A proline juts from a loop of this target, an ArsR family transcriptional regulator from Gammaproteobacteria, with charged side chains on one side and a partly nonpolar helix on the other. The binder facing it is a helical miniprotein of 67 residues.

Target: MSADKFFKCLADETRLRCLALLYSRDALCVCDLTEALETSQPKISRHLAQLRACDLVSDHREGQWVFYRLHPDLAPWQLNVLNSTHAALASKLTFREDLRRLEAAEYRKPATRCP

Starting binder: GREEKLKKALEKFIEKAKEYGEEFVKALKEYEDKEELKKILEIYREKFIGDPELLRLKLKVRDVLDQ

Predicted structure:
């Protein structure tokens, strides 16, 4: 993947917030991201499809659920960019609230997986 | 097979994980099944946030686990 394609794929607030959460977690479903970002499931799904198309994330199925994670073939320089991006966002109120909502959802998660 | 791929990915991951202490390495060597390994990766997630190479190696392990 060319560097300009990589950065074009990052150049969206919603996609950056998804990537920062995925950077801090092993795997997340669409419903986790929907709750964390306080946005619609169709909007999150469209952004995840874009991230998958540019090889930034991959998905896998576990029963009827689809989980997303950072792509296993990301190059070291790409992960360094994501690391720096996550570090920059970590102090921002927007991301701290995203993470807080995600943590609340994870507390409930064992009994109520995303439908 | 898949178990050989997992063993290879874990070997590289464990070599890097040695920098973070014996408890982490022991957990990675002594897990019972894939679900326990996934839990171990979640418990130690703070280490990945600070170390992109450790994160890269974890992503390789997860890829094999999810095949």
């Amino acid at each position: 993947m060319s560097a300009d394609k990589f950065f074009k794929c990052l150049a969206d607030e919603t996609r950056l917030r998804c990537l920062a959460l995925l950077y801090s977690r092993d795997a997340l479903c669409v419903c986790d991201l929907t709750e964390a970002l306080e946005t619609s499931q169709p909007k999150i799904s469209r952004h995840l499809a874009q991230l998958r198309a540019c090889d930034l994330v991959s998905d896998h199925r576990e029963g009827q659920w689809v989980f997303y994670r950072l792509h296993p073939d990301l190059a070291p320089w790409q992960l360094n960019v994501l690391n720096s991006t996550h570090a920059a966002l970590a102090s921002k109120l927007t991301f701290r609230e995203d993470l807080r909502r995600l943590e609340a959802a994870e507390y409930r998660k064992p009994a109520t997986r995303c439908p | 097979g898949r178990e050989e791929k997992l063993k290879k990915a874990l070997e590289k991951f464990i070599e890097k994980a040695k920098e973070y202490g014996e408890e982490f390495v022991k957990a990675l060597k002594e897990y019972e099944d894939k679900e326990e390994l996934k839990k171990i990766l979640e418990i130690y997630r703070e280490k990945f946030i600070g170390d992109p190479e450790l994160l890269r190696l974890k992503l390789k392990v997860r890829d094999v686990l999810d095949q």

Every structure and outcome here is calculated, and none is measured. Each design makes a few changes to the incumbent, the best binder so far. Changed residues always belong to the binder, and the partners they touch belong to the target.

The first design makes L59A, D63T and D66L in helix 4. Leu59 rests on the target's Leu70 and Pro72, while both aspartates form salt bridges with its Arg69. Binding is predicted to be far worse, and no reliable pose emerges. Shrinking a nonpolar contact while removing both acids may strip away too much.

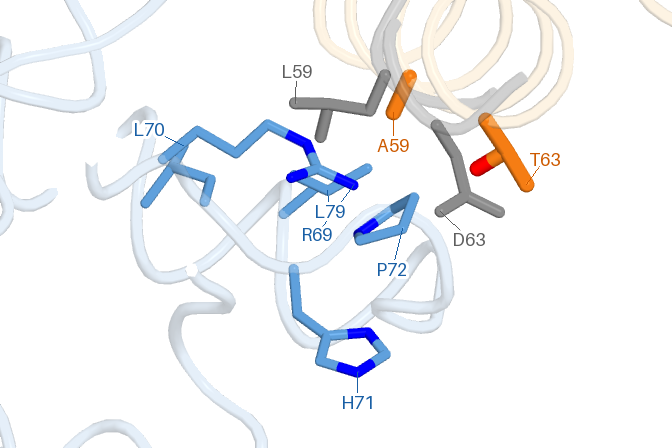
L59A and D63T near the target's Arg69, Leu70 and Pro72, with old side chains gray, new ones orange and target residues blue. In every panel, a dashed line is a polar contact in that particular model; the description keeps to bonds found in a majority of the models.

Next come L55R and K60R. Leu55 lies against the target's Tyr23; Lys60 hydrogen-bonds to the Pro72 backbone and pairs with Asp73. The calculation strongly disfavors the pair and cannot place the binder confidently. K60R keeps its charge, so the likelier problem is a charge on the Tyr23 ring.

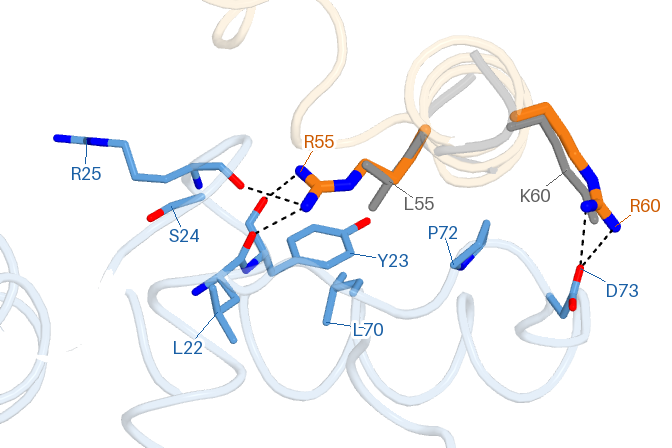
L55R and K60R with the target's Tyr23, Pro72 and Asp73.

G1S, G50K and V64A alter residues with no lasting target contact. This design is predicted to bind better and becomes the incumbent. The new side chains make no steady contacts either, so the interface does not explain the gain.

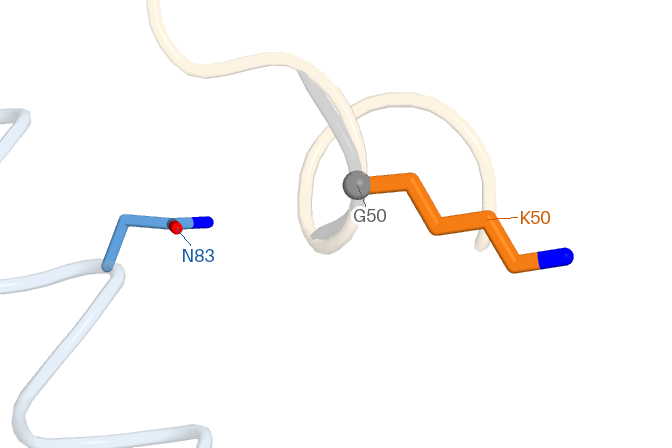
G50K near the target's Asn83.

R45K, I49R and L59K follow. Arg45 leans on the target's Arg25, Ile49 covers Tyr23 and Ser24, and Leu59 sits on Leu70 and Pro72. Predicted binding is much weaker, with no dependable pose. Two nonpolar contacts become positive charges near target arginines, a plausible cause.

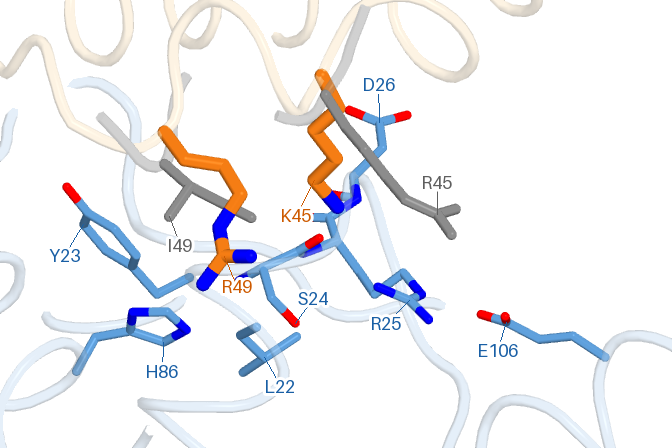
I49R and R45K, laid onto the earlier pose, near the target's Tyr23, Ser24 and Arg25.

K60R is now paired with R62Y. Lys60 holds the target's Pro72 and Asp73, and Arg62 bridges to Asp26 while lying against Arg69. Predicted binding is about unchanged, so the incumbent stays. Arg60 keeps the hydrogen bond and salt bridge, which supports suspecting L55R earlier. Tyr62 hydrogen-bonds to Asp26, perhaps offsetting the lost salt bridge by easing repulsion from Arg69.

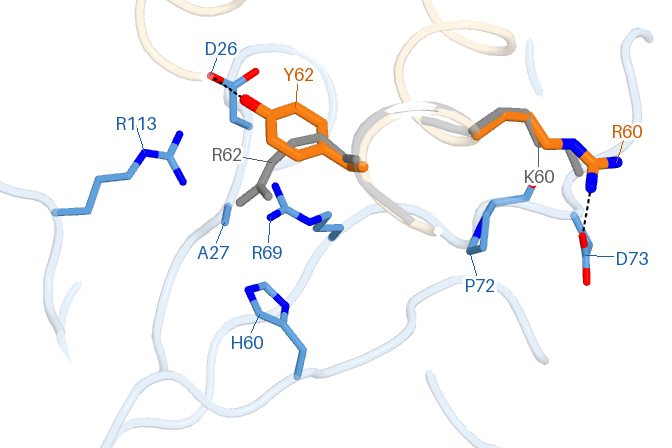
R62Y and K60R with the target's Asp26, Arg69, Pro72 and Asp73.

Another design combines R45K, L59R and D63K. Arg45 touches the target's Arg25, and Leu59 and Asp63 both meet Pro72. The set is computed to be highly unfavorable, and its pose is uncertain. Added positive charge probably suits neither the proline ring nor nearby Arg69.

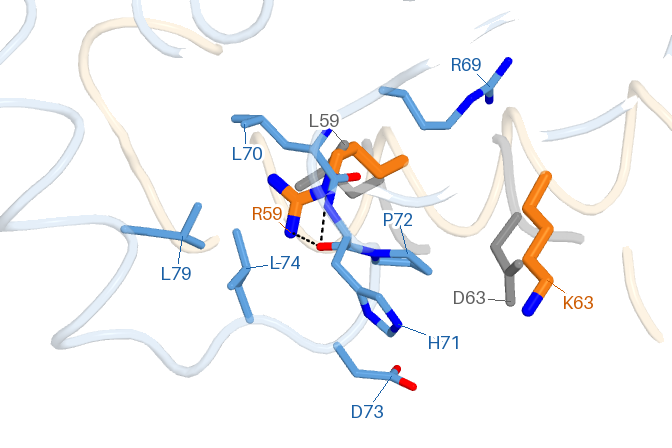
L59R and D63K near the target's Arg69, Leu70 and Pro72.

Y44R and K47Y change helix 3 positions that make no steady contact. The calculation favors them, and both join the incumbent. Neither new residue engages the target, so any benefit is presumably indirect.

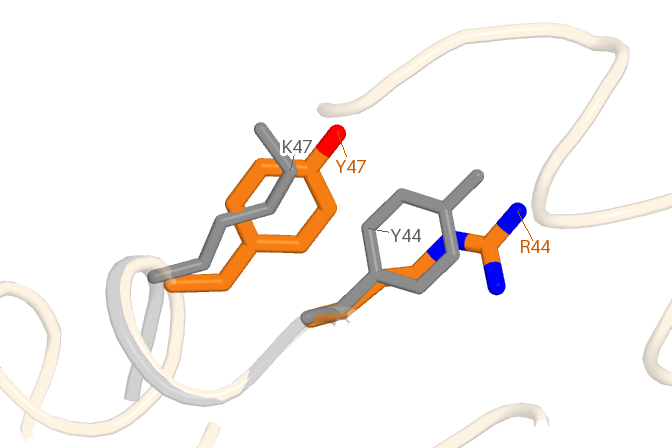
Y44R and K47Y, with no target residue close enough to draw.

With E46D and D63S, one acid away from the interface is shortened and another, touching the target's Pro72, is replaced. The result is computed to be neutral and is not kept. Ser63 still meets Pro72, suggesting that this contact needs no charge.

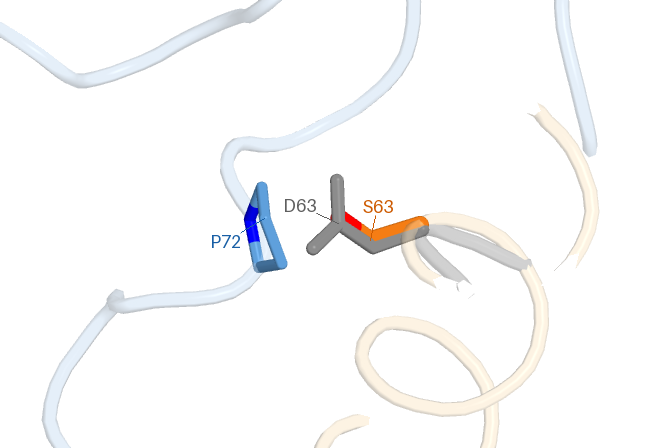
D63S beside the target's Pro72.

K38H, R56F and K60M replace three basic residues. Lys38 pairs with the target's Glu62, Arg56 lies across Pro76 and Leu79, and Lys60 grips Pro72 and Asp73. The design is predicted to bind worse. Phe56 retains both partners, but His38 only grazes Asp26 and Met60 loses steady contact. The missing salt bridges and backbone hydrogen bond probably account for the decline.

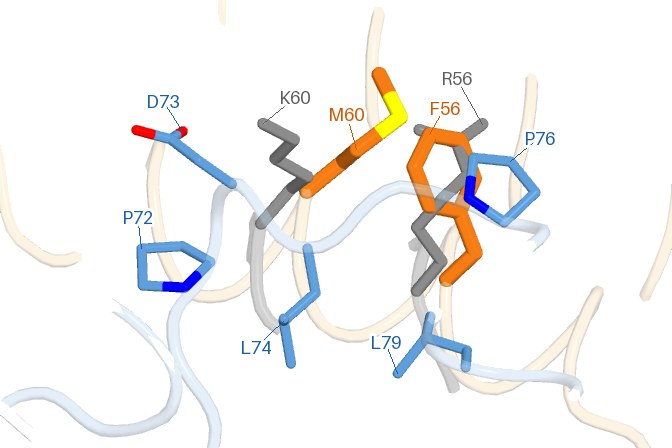
R56F and K60M with the target's Pro72, Asp73, Pro76 and Leu79.

D63S returns with L10F and K29E; of the old residues, only Asp63 touches the target, at Pro72. Binding is predicted to be tighter, and all three changes carry forward. Ser63 stays on Pro72, while the binder's Leu59 now reaches Arg69 and its Asp66 hydrogen-bonds to His60. Since D63S brought no gain alongside E46D, the distant changes may contribute.

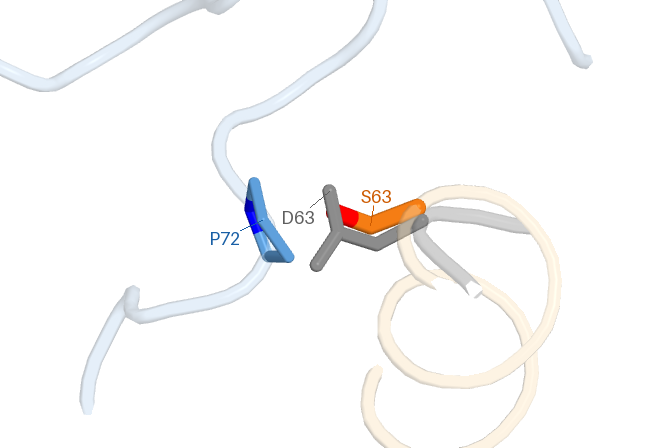
D63S next to the target's Pro72.

Then come P52V, K58A and S63I. Pro52 nestles against the target's Leu79 and Asn83, Lys58 pairs with Asp26, and Ser63 meets Pro72. The calculation heavily disfavors this design, giving no trustworthy pose. A lost salt bridge, crowding at Pro72 or a disturbed start to helix 4 could each be responsible.

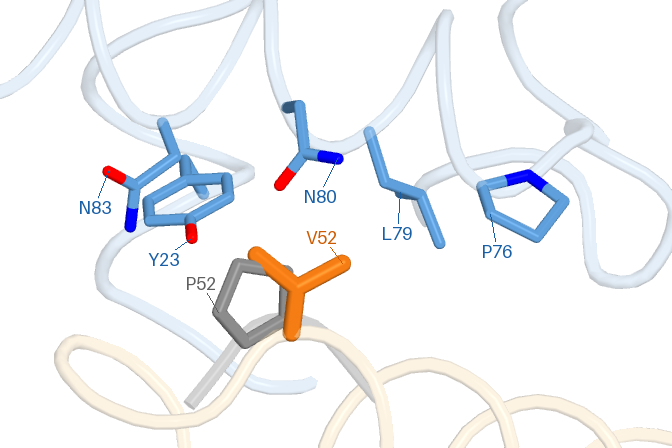
P52V near the target's Leu79 and Asn83.

K38G, R45H and F48Y alter helix 3, where Lys38 pairs with the target's Glu62, Arg45 rests on Ser24 and Arg25, and Phe48 brushes Tyr23. The design is predicted to bind far more weakly. Gly38 loses the salt bridge, His45 keeps only Arg25, and Tyr48 still just brushes Tyr23. Besides these losses, glycine may loosen the helix.

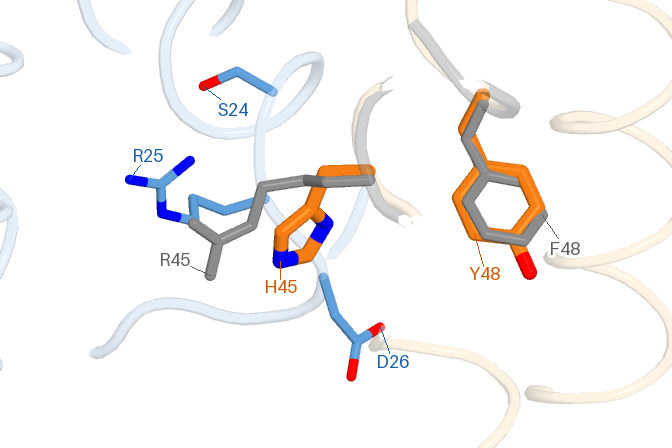
R45H and F48Y near the target's Ser24, Arg25 and Asp26.

The next combination is R45G, R56V and L59F. Arg45 contacts the target's Ser24 and Arg25, Arg56 spans Pro76 and Leu79, and Leu59 fits among Arg69, Leu70 and Pro72. It is computed to be very unfavorable, without a settled pose. Two long side chains lose their reach, and phenylalanine may be too bulky for leucine's place.

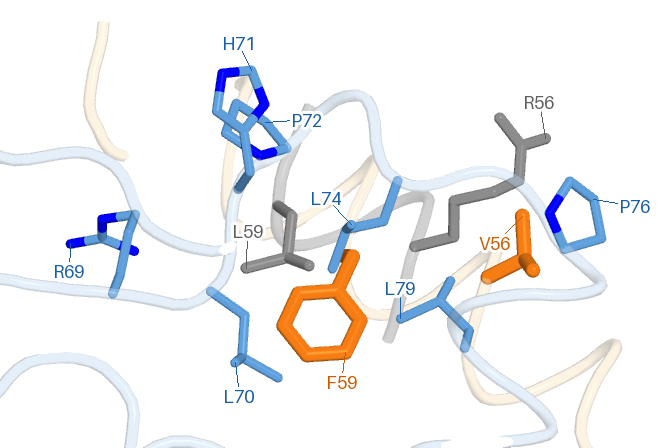
L59F and R56V with the target's Leu70, Pro72, Pro76 and Leu79.

R45A, I49D and K60R replace residues touching the target's Arg25, Tyr23 and Asp73, respectively. Predicted binding is far worse, and the placement is unreliable. K60R was tolerated with R62Y, so suspicion falls on shortening Arg45 and putting an acid against Tyr23.

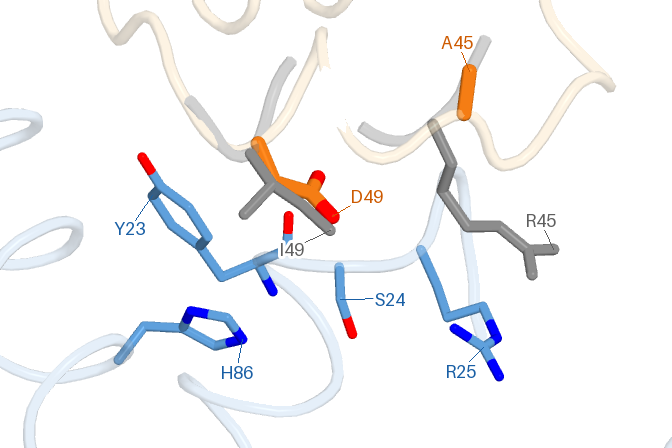
I49D and R45A near the target's Tyr23, Ser24 and Arg25.

K12E, E29K and R44Y involve no steady contacts, and the latter two restore starting residues. The calculation shows no real difference, and the incumbent remains. The replacements also stay clear of the target. This hints that Phe10 and Tyr47 mattered more to the earlier gains, though neither is tested alone.

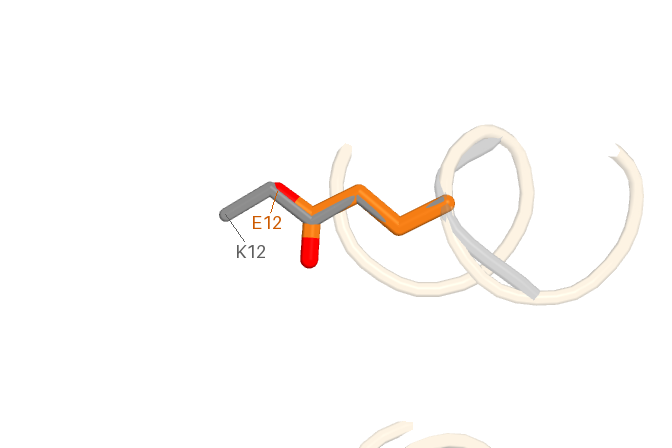
K12E, with no target residue near enough to show.

P52E, L59Y and D66Q span helix 4. Pro52 touches the target's Leu79 and Asn83, Leu59 sits at Leu70 and Pro72, and Asp66 engages His60 and Arg69. The design is strongly disfavored by the calculation, with no convincing pose. Charge beside Leu79, a bulky ring at position 59 and a lost salt bridge are all possible causes.

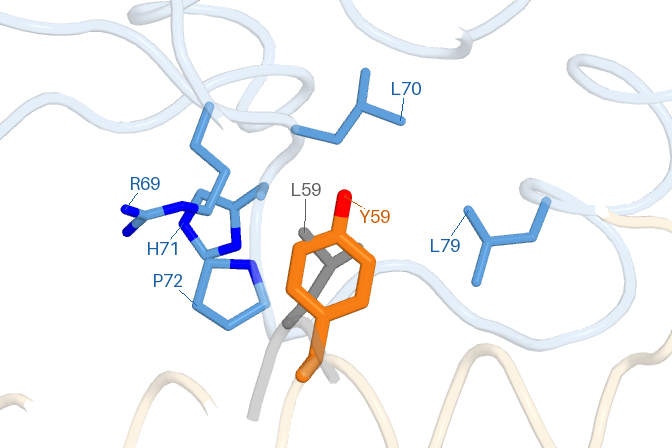
L59Y, laid onto the earlier pose, near the target's Arg69, Leu70 and Pro72.

I49R is tried with S63D. Ile49 covers the target's Tyr23 and Ser24, and Ser63 touches Pro72. The pair is predicted to bind more weakly. Arg49 keeps the backbone hydrogen bonds to Tyr23 and Asn83, but its side chain moves to His86. Asp63 still meets Pro72, while the binder's Asp66 loses its hydrogen bond to His60. Uncovering Tyr23 is a likely cost, though the two changes cannot be separated.

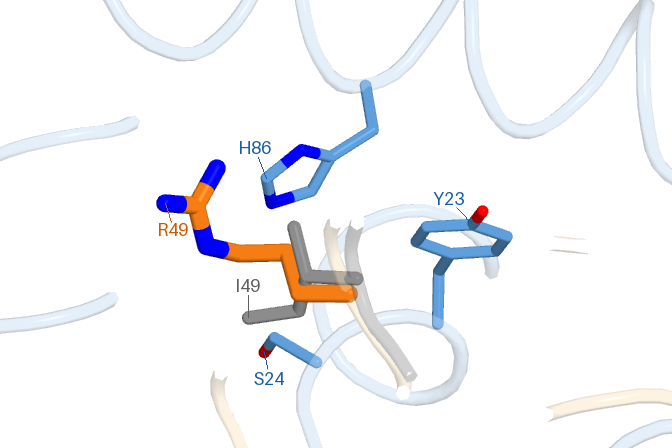
I49R with the target's Tyr23, Ser24 and His86.

The best design overall is the incumbent formed by adding L10F, K29E and D63S, which also carries G1S, G50K, V64A, Y44R and K47Y. It has a confidently modelled interface and is predicted to bind far better than the start.

Final binder: SREEKLKKAFEKFIEKAKEYGEEFVKALEEYEDKEELKKILEIRREYFIKDPELLRLKLKVRSALDQ

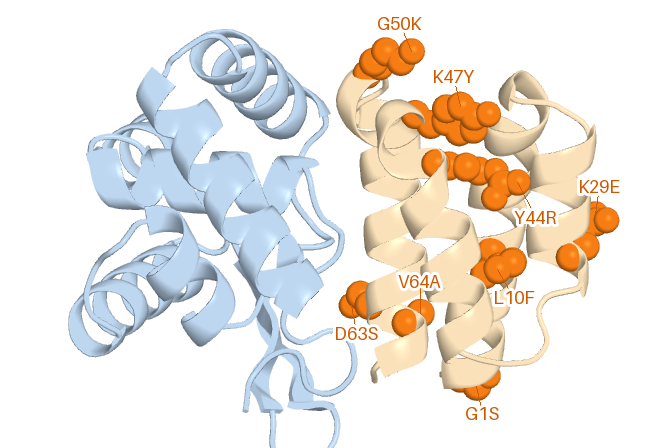
The final complex, with the target pale blue, the binder pale orange and side chains that differ from the start as orange spheres.

For this target, the predictions favor keeping a nonpolar core: the binder's Ile49 and Leu55 on the target's Tyr23, Pro52 on Leu79 and Asn83, and Leu59 on Leu70 and Pro72. Every design replacing Leu59 fares far worse, whether the substitute is small, charged or aromatic, although other changes always accompany it. Long side chains at binder positions 45 and 56 reach the target's Arg25 and Pro76, and serine suffices at 63.

Around that core, the predictions favor complementary charges: the binder's Lys38 for the target's Glu62, Lys58 for Asp26, lysine or arginine at 60 for Asp73, and Asp66 for Arg69. Arginine or tyrosine appears acceptable at 62. They argue against charging the nonpolar contacts, shortening Arg45 or dropping salt bridges without replacement. The computed gains come from designs that preserve this face and mostly change residues outside it.